Researcher: The target is a bacterial plasmid stabilization system protein: MEMKWTSKALSDLARLYEFLAPVNKPAAARAVQALTKAPTILLTNPRIGEQLFQFEPREVRRILVGEYEVRYEIQDSIINVLRLWHNREDR

The starting nanobody, numbered sequentially along its chain, is: QVQLVETGGGLVQPGGSLRLSCTASGFTFSKNLMNWVRQAPGKGLEWLSSIFRDGGYALYADSVKGRFTISRDNAKNTLYLQMNSLQPDDTAVYFCAKPGEDSPDEDAQYWGQGTQVTVSS

Backbone model:
Amino acid sequence: MEMKWTSKALSDLARLYEFLAPVNKPAAARAVQALTKAPTILLTNPRIGEQLFQFEPREVRRILVGEYEVRYEIQDSIINVLRLWHNREDR
Amino acid sequence: QVQLVETGGGLVQPGGSLRLSCTASGFTFSKNLMNWVRQAPGKGLEWLSSIFRDGGYALYADSVKGRFTISRDNAKNTLYLQMNSLQPDDTAVYFCAKPGEDSPDEDAQYWGQGTQVTVSS
């Protein structure tokens, strides 16, 4: 299994950092570190996330990391991180 | 018109260093996350690094962490990649990339022509 990040997922991550950084830069850095590290468990356990059936036939799932949601897709041997949100954001 | 121009590639020996530059125009550089990606012969695109708008935070792929350093100069609309401890497996065309806004492709990005890096004894 290999993990890749879409350009939208990277932009989401930057948005989340930039929301927190003016108020608490260490917390913003910790949130980004958690959001980049936690999905690595998917490399050995790709299907632990809740499946989002509205995306079929694509196998799209989500995991929760603290107050954040990580949406990802499983395609062949690749896990694509698609999007990230804070749980209080509109999607 | 979004334009990205990569320079600084070349031939280096294993263990050597190179510094890549990417000059940006046609968009507000300082308002965009910027990326470096590469494509080795016969392989797909590999993401290497991203840097946030103010240069205050950067992300690295495990394959390059500790060896590559991304930076930006927003006053010069320029993105940089310092590459140290280069190995033959780093041989690739290197591209800088800007995330796209509205595209049917989730990974759509603007990217330049690329600059060739060859690591060979």

Modeller: All structures and outcomes here are computed predictions, with nothing measured at the bench.

Researcher: What happens with phenylalanine in place of the binder's Ser50 and histidine in place of Arg53, both in CDR2?

Modeller: The variant comes out far behind the starting design in the prediction, with no reliable pose. Histidine probably cannot keep Arg53's salt bridge to target Glu18, and phenylalanine may crowd target Leu10, which serine only grazes. The start remains the working design.

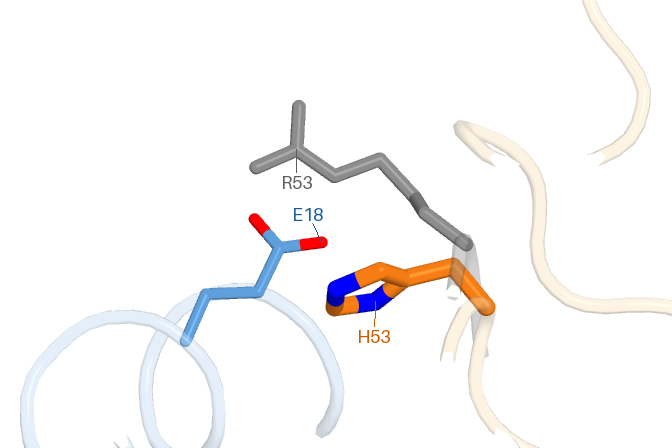
Histidine in place of Arg53 is shown by target Glu18, with the old side chain gray, the new orange and target residues blue. The close-ups each come from a single predicted structure, whose polar contacts are dashed; the discussion ignores those that don't recur across predictions.

Researcher: And isoleucine in place of Leu33 in CDR1, with leucine in place of Phe52 in CDR2?

Modeller: That also falls far behind, and the binder cannot be placed confidently. Leu33 rests on target Leu10, and Phe52 on target Leu13, Ala14 and Tyr17. Both replacements are hydrophobic, so this helical surface seems to need particular shapes.

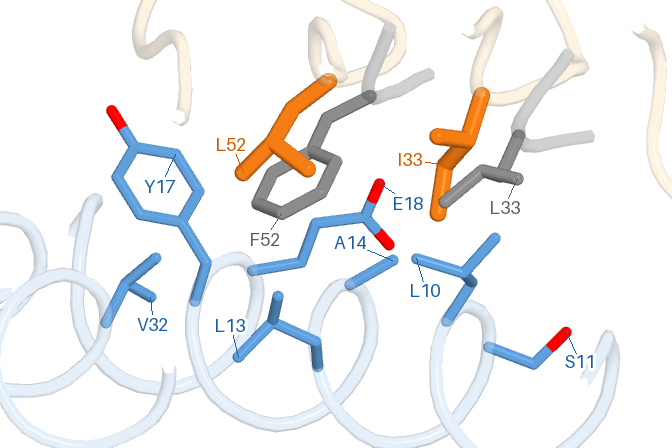
Leucine in place of Phe52 and isoleucine in place of Leu33 appear with target Leu10, Ala14 and Tyr17.

Researcher: What about serine in place of Asp54 in CDR2 and aspartate in place of Gly100 in CDR3?

Modeller: This comes out far ahead in the prediction and becomes the working design. Neither old residue has a steady contact. Ser54 hydrogen-bonds to target Glu18 through backbone and side chain, while Asp100 just brushes target Lys8. Binder Gly56 and Glu101 gain hydrogen bonds to target Tyr17 and Ser11, though Arg53 loses its salt bridge. Removing a negative charge near Glu18 plausibly helps, but neither change is isolated.

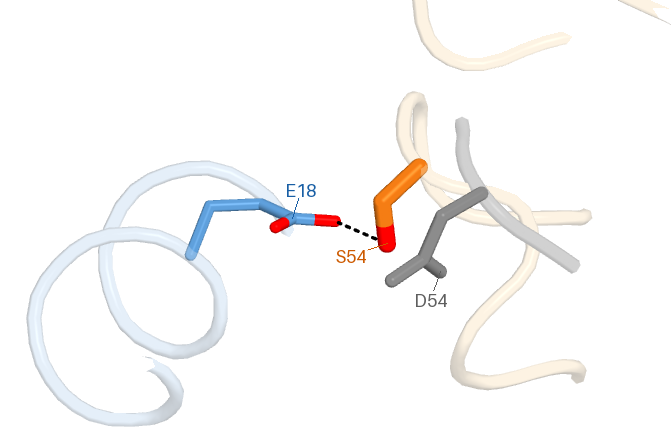
Serine in place of Asp54 is shown with target Glu18.

Researcher: Phenylalanine in place of Tyr57 in CDR2, and tyrosine in place of Glu106 in CDR3?

Modeller: The pair comes out behind the working design. Phe57 keeps the packing against target Tyr17, Ala29 and Val32. Tyr106 gains a hydrogen bond to target Arg71 but gives up the salt bridge to target Arg58, possibly a poor trade.

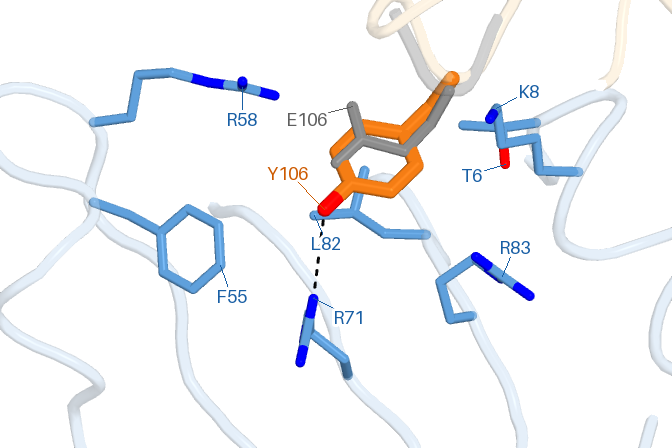
Tyrosine in place of Glu106 appears with target Arg58, Arg71 and Arg83.

Researcher: How do lysine in place of Ser54 and leucine in place of Glu106 fare?

Modeller: They come out about level, and neither is kept. Lys54 retains the backbone hydrogen bond to target Glu18. Leu106 preserves backbone pairing with target Ser7 and Lys8 but loses the Arg58 bridge. A new salt bridge from binder Glu101 to target Lys8 may compensate.

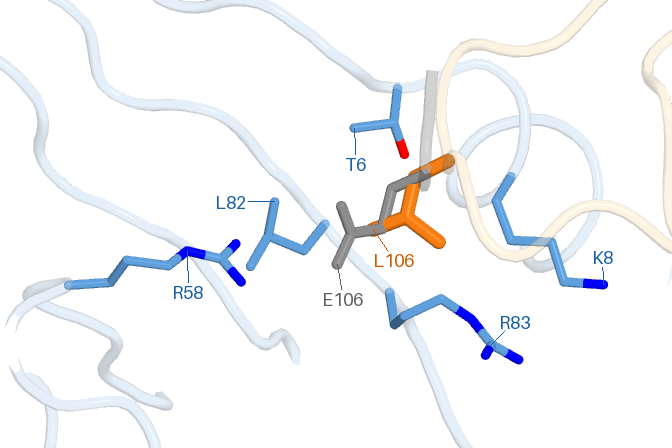
Leucine in place of Glu106 is drawn with target Lys8, Arg58 and Leu82.

Researcher: And glycine back in place of Asp100, with arginine in place of Glu106?

Modeller: The prediction puts that far behind. Neither new residue holds a steady contact, so position 106 loses its packing, backbone pairing and salt bridge. Target Lys8 and Arg58 may repel arginine, and glycine may loosen the loop.

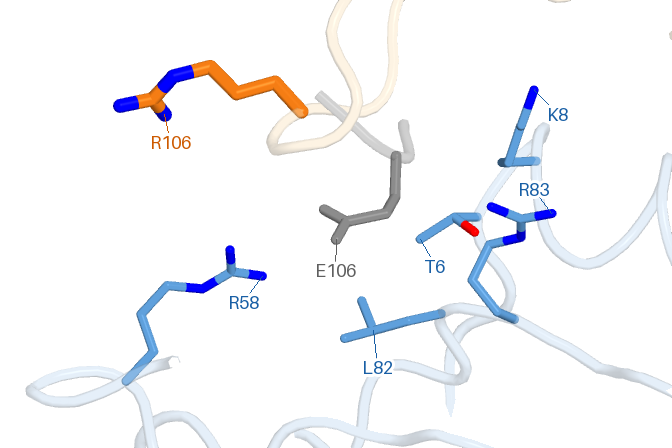
Arginine in place of Glu106 appears with target Lys8, Arg58 and Arg83.

Researcher: What of leucine in place of Phe52 together with histidine in place of Arg53?

Modeller: It lands far behind. His53 still lies against target Glu18, but Leu52 misses target Leu13 and Val32, which the ring reaches, and binder Gly56 loses its bond to Tyr17. An underfilled hydrophobic patch is a likely contributor.

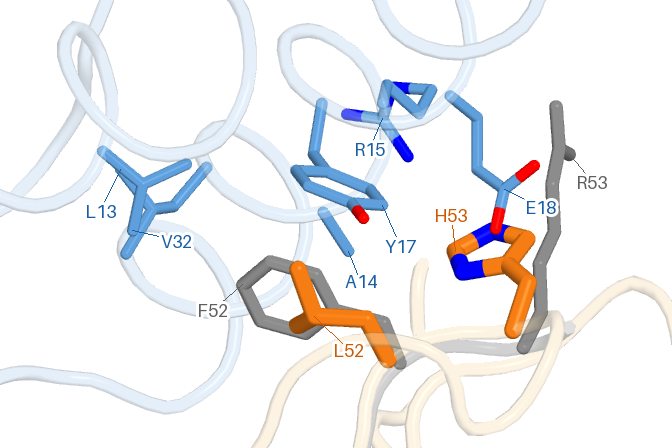
Leucine in place of Phe52 and histidine in place of Arg53 appear with target Leu13, Glu18 and Val32.

Researcher: Proline in place of Arg53, and glutamate in place of Gln109 in CDR3?

Modeller: This variant comes out ahead, and both changes enter the working design. Proline sits against target Glu18 as arginine does, so that contact needs no positive charge. Glu109 adds a hydrogen bond to target Ser7, while binder Glu106 and Ala108 each lose a backbone bond to it. A stiffer CDR2 or the carboxylate's strength as an acceptor could explain the gain.

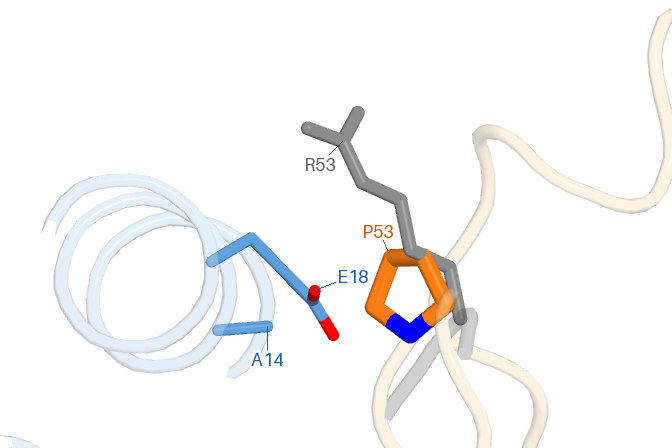
Proline in place of Arg53 is shown with target Ala14 and Glu18.

Researcher: How about isoleucine in place of Leu33 and tyrosine in place of Phe52?

Modeller: They come out far behind in the prediction. Ile33 keeps leucine's contacts, but Tyr52 loses target Val32, binder Tyr57 loses target Ala29, and Gly56's hydrogen bond goes. The added hydroxyl or isoleucine's branching may shift CDR2.

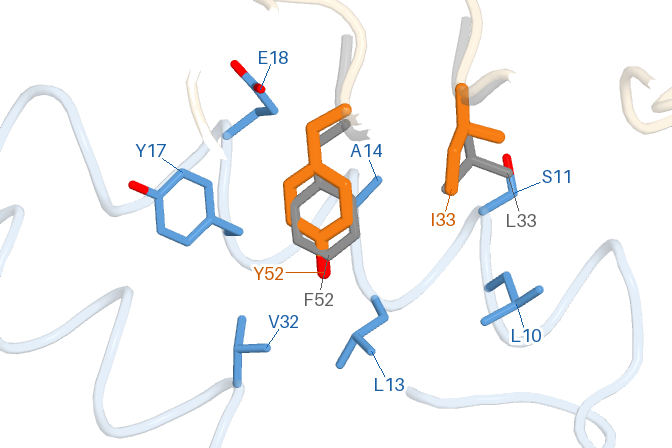
Tyrosine in place of Phe52 and isoleucine in place of Leu33 appear with target Leu10, Tyr17 and Val32.

Researcher: Tryptophan in place of Tyr57, with glutamine in place of Pro104 in CDR3?

Modeller: The result is roughly a tie, so the working design stays. Trp57 covers the same target residues plus Gln33, suggesting room for a larger ring. Gln104, like proline, only skims target Lys8.

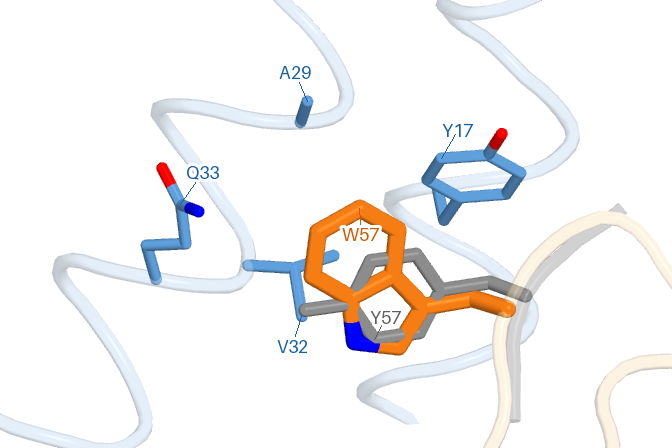
Tryptophan in place of Tyr57 is drawn with target Tyr17, Ala29, Val32 and Gln33.

Researcher: And serine in place of Leu33, with tyrosine in place of Asp100?

Modeller: That drops far behind. Leucine nestles against target Leu10 and Ala14, whereas small, polar serine hardly reaches Ala14. Tyr100 finds no lasting partner. Lost hydrophobic packing probably matters, though removing the charge near target Lys8 may too.

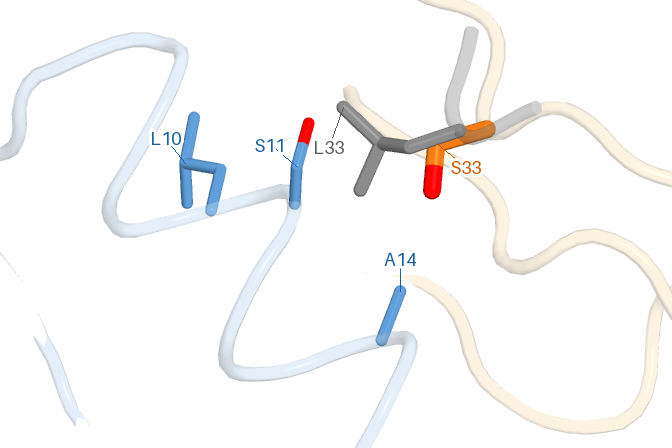
Serine in place of Leu33 appears with target Leu10, Ser11 and Ala14.

Researcher: What do valine in place of Phe52 and glutamate in place of Gly56 do in CDR2?

Modeller: They put the variant behind. Valine loses target Leu13 and Val32. Glu56 forms a salt bridge with target Lys25 but lacks glycine's backbone bond to Tyr17. The new charge pair apparently cannot cover those losses.

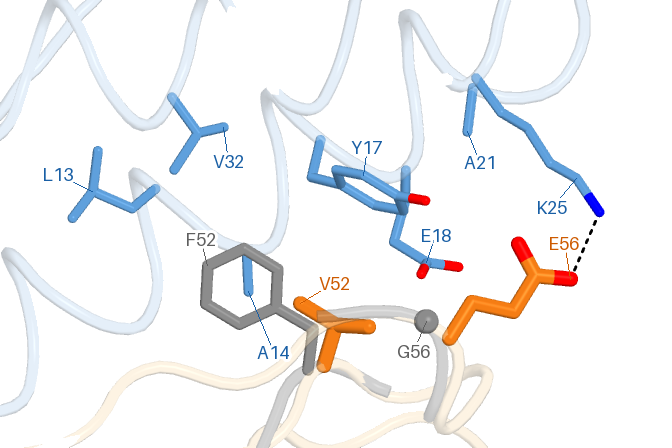
Valine in place of Phe52 and glutamate in place of Gly56 appear with target Leu13, Tyr17 and Lys25.

Researcher: Arginine back in place of Pro53, and histidine in place of Pro99 in CDR3?

Modeller: In the prediction, this comes out behind. Arg53 touches target Glu18 without a salt bridge. His99 hydrogen-bonds to target Ser7, but binder Glu101, Ser103 and Glu109 lose hydrogen bonds to target Ser11, Lys8 and Ser7, respectively. Either proline may help hold its loop in shape.

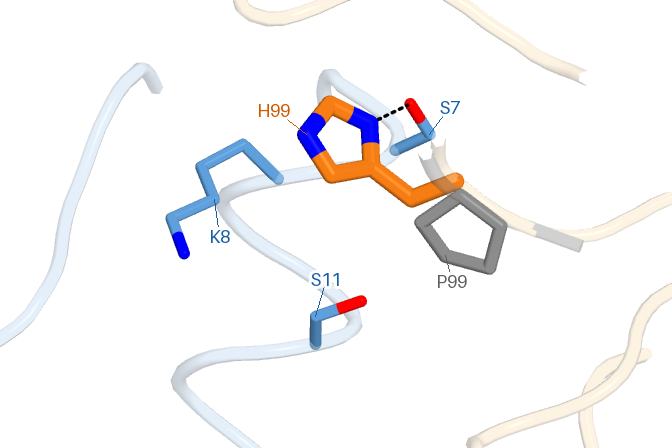
Histidine in place of Pro99 is shown with target Ser7, Lys8 and Ser11.

Researcher: What about phenylalanine in place of Leu33 and lysine in place of Pro104?

Modeller: The variant trails far behind. Phe33 keeps leucine's contacts and adds target Ser11, Lys104 stays marginal beside target Lys8, and binder Pro99 slips off target Ser7. These contacts do not explain so large a drop.

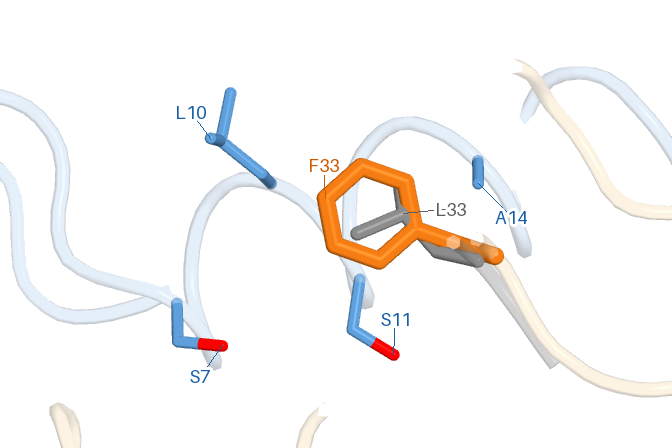
Phenylalanine in place of Leu33 appears with target Leu10, Ser11 and Ala14.

Researcher: And phenylalanine in place of Leu33 with threonine in place of Phe52?

Modeller: Far behind again, with no dependable pose to read. Threonine is probably too small and polar to span target Leu13, Tyr17 and Val32, and a ring at binder position 33 may crowd the helix.

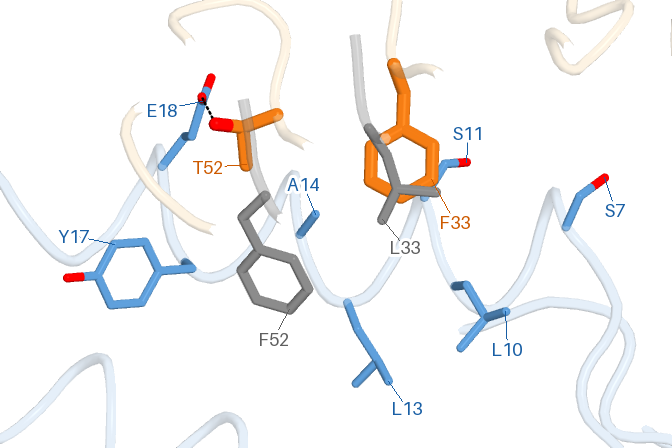
Threonine in place of Phe52 and phenylalanine in place of Leu33 appear with target Leu10, Leu13 and Tyr17.

Researcher: Within CDR3, tyrosine in place of Ser103 and glutamine in place of Glu106?

Modeller: That comes out behind. Tyr103 keeps the backbone bond to target Lys8. Gln106 holds only a backbone bond to that lysine, losing the Arg58 bridge and the packing against target Thr6, Lys8 and Leu82. Since leucine there keeps that packing in a level variant, charge is probably only part of the explanation.

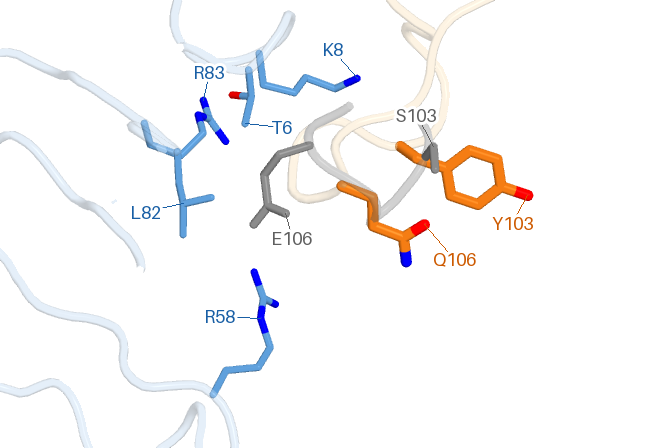
Glutamine in place of Glu106 and tyrosine in place of Ser103 appear with target Lys8, Arg58 and Leu82.

Researcher: How do tryptophan in place of Leu33 and leucine in place of Tyr57 fare?

Modeller: They fall far behind, and the pose changes. Trp33 leaves target Leu10 and Ala14 for Val32, Gln33 and Thr36, while Leu57 moves onto target Leu13 and Ala14. Tryptophan may be too bulky for the original arrangement.

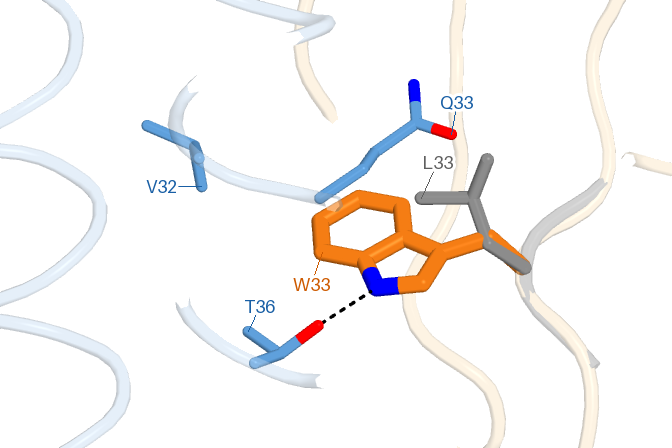
Tryptophan in place of Leu33 appears with target Val32, Gln33 and Thr36, the old binder laid onto the new pose.

Researcher: And glutamate in place of Ser50, with arginine in place of Asp107 in CDR3?

Modeller: The prediction places this far behind, also in a different pose. Glu50 pairs with target Lys8 and Arg83, whereas serine lies by Leu10. Arg107 merely grazes Lys8, losing aspartate's contact with target Thr6 and its hydrogen bond to the Ser7 backbone. The rearranged charges may pull the binder out of position.

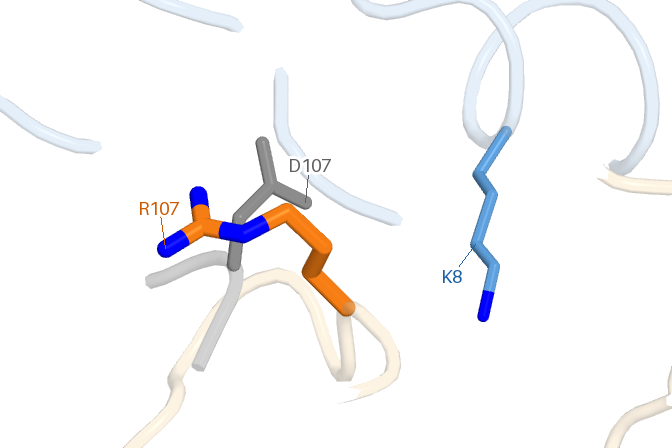
Arginine in place of Asp107 appears with target Lys8, the old binder laid onto the new pose.

Researcher: Which design is best overall?

Modeller: The working design carrying Pro53, Ser54, Asp100 and Glu109 comes out far ahead of the start, with a confidently predicted interface. Its sequence is: QVQLVETGGGLVQPGGSLRLSCTASGFTFSKNLMNWVRQAPGKGLEWLSSIFPSGGYALYADSVKGRFTISRDNAKNTLYLQMNSLQPDDTAVYFCAKPDEDSPDEDAEYWGQGTQVTVSS

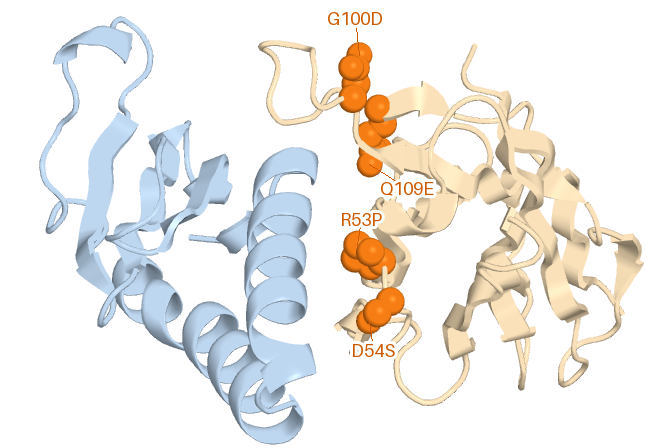
The final complex shows the target pale blue, the binder pale orange and side chains differing from the start as orange spheres.

Researcher: What does this target want from a binder?

Modeller: The predictions favor closely fitted hydrophobic side chains on its helices, though paired changes make each position's role an inference. Binder Leu33 covers target Leu10 and Ala14, and Phe52 covers target Leu13, Ala14, Tyr17 and Val32. Every variant replacing either comes out behind. Binder position 57 suits tyrosine or tryptophan. Near target Glu18, the favored design has Pro53 and an uncharged hydrogen-bond donor at 54, with Gly56 bonding to Tyr17.

In CDR3, they favor polar contacts with the target's Thr6 to Ser11 stretch, made by Glu101, Ser103, Asp107 and Glu109, with Pro99 packed alongside. Position 106 should keep its packing and backbone pairing, with glutamate adding a bridge to target Arg58. They argue against arginine at 106 or 107, large side chains at 50, and any reshaping of 33 or 52.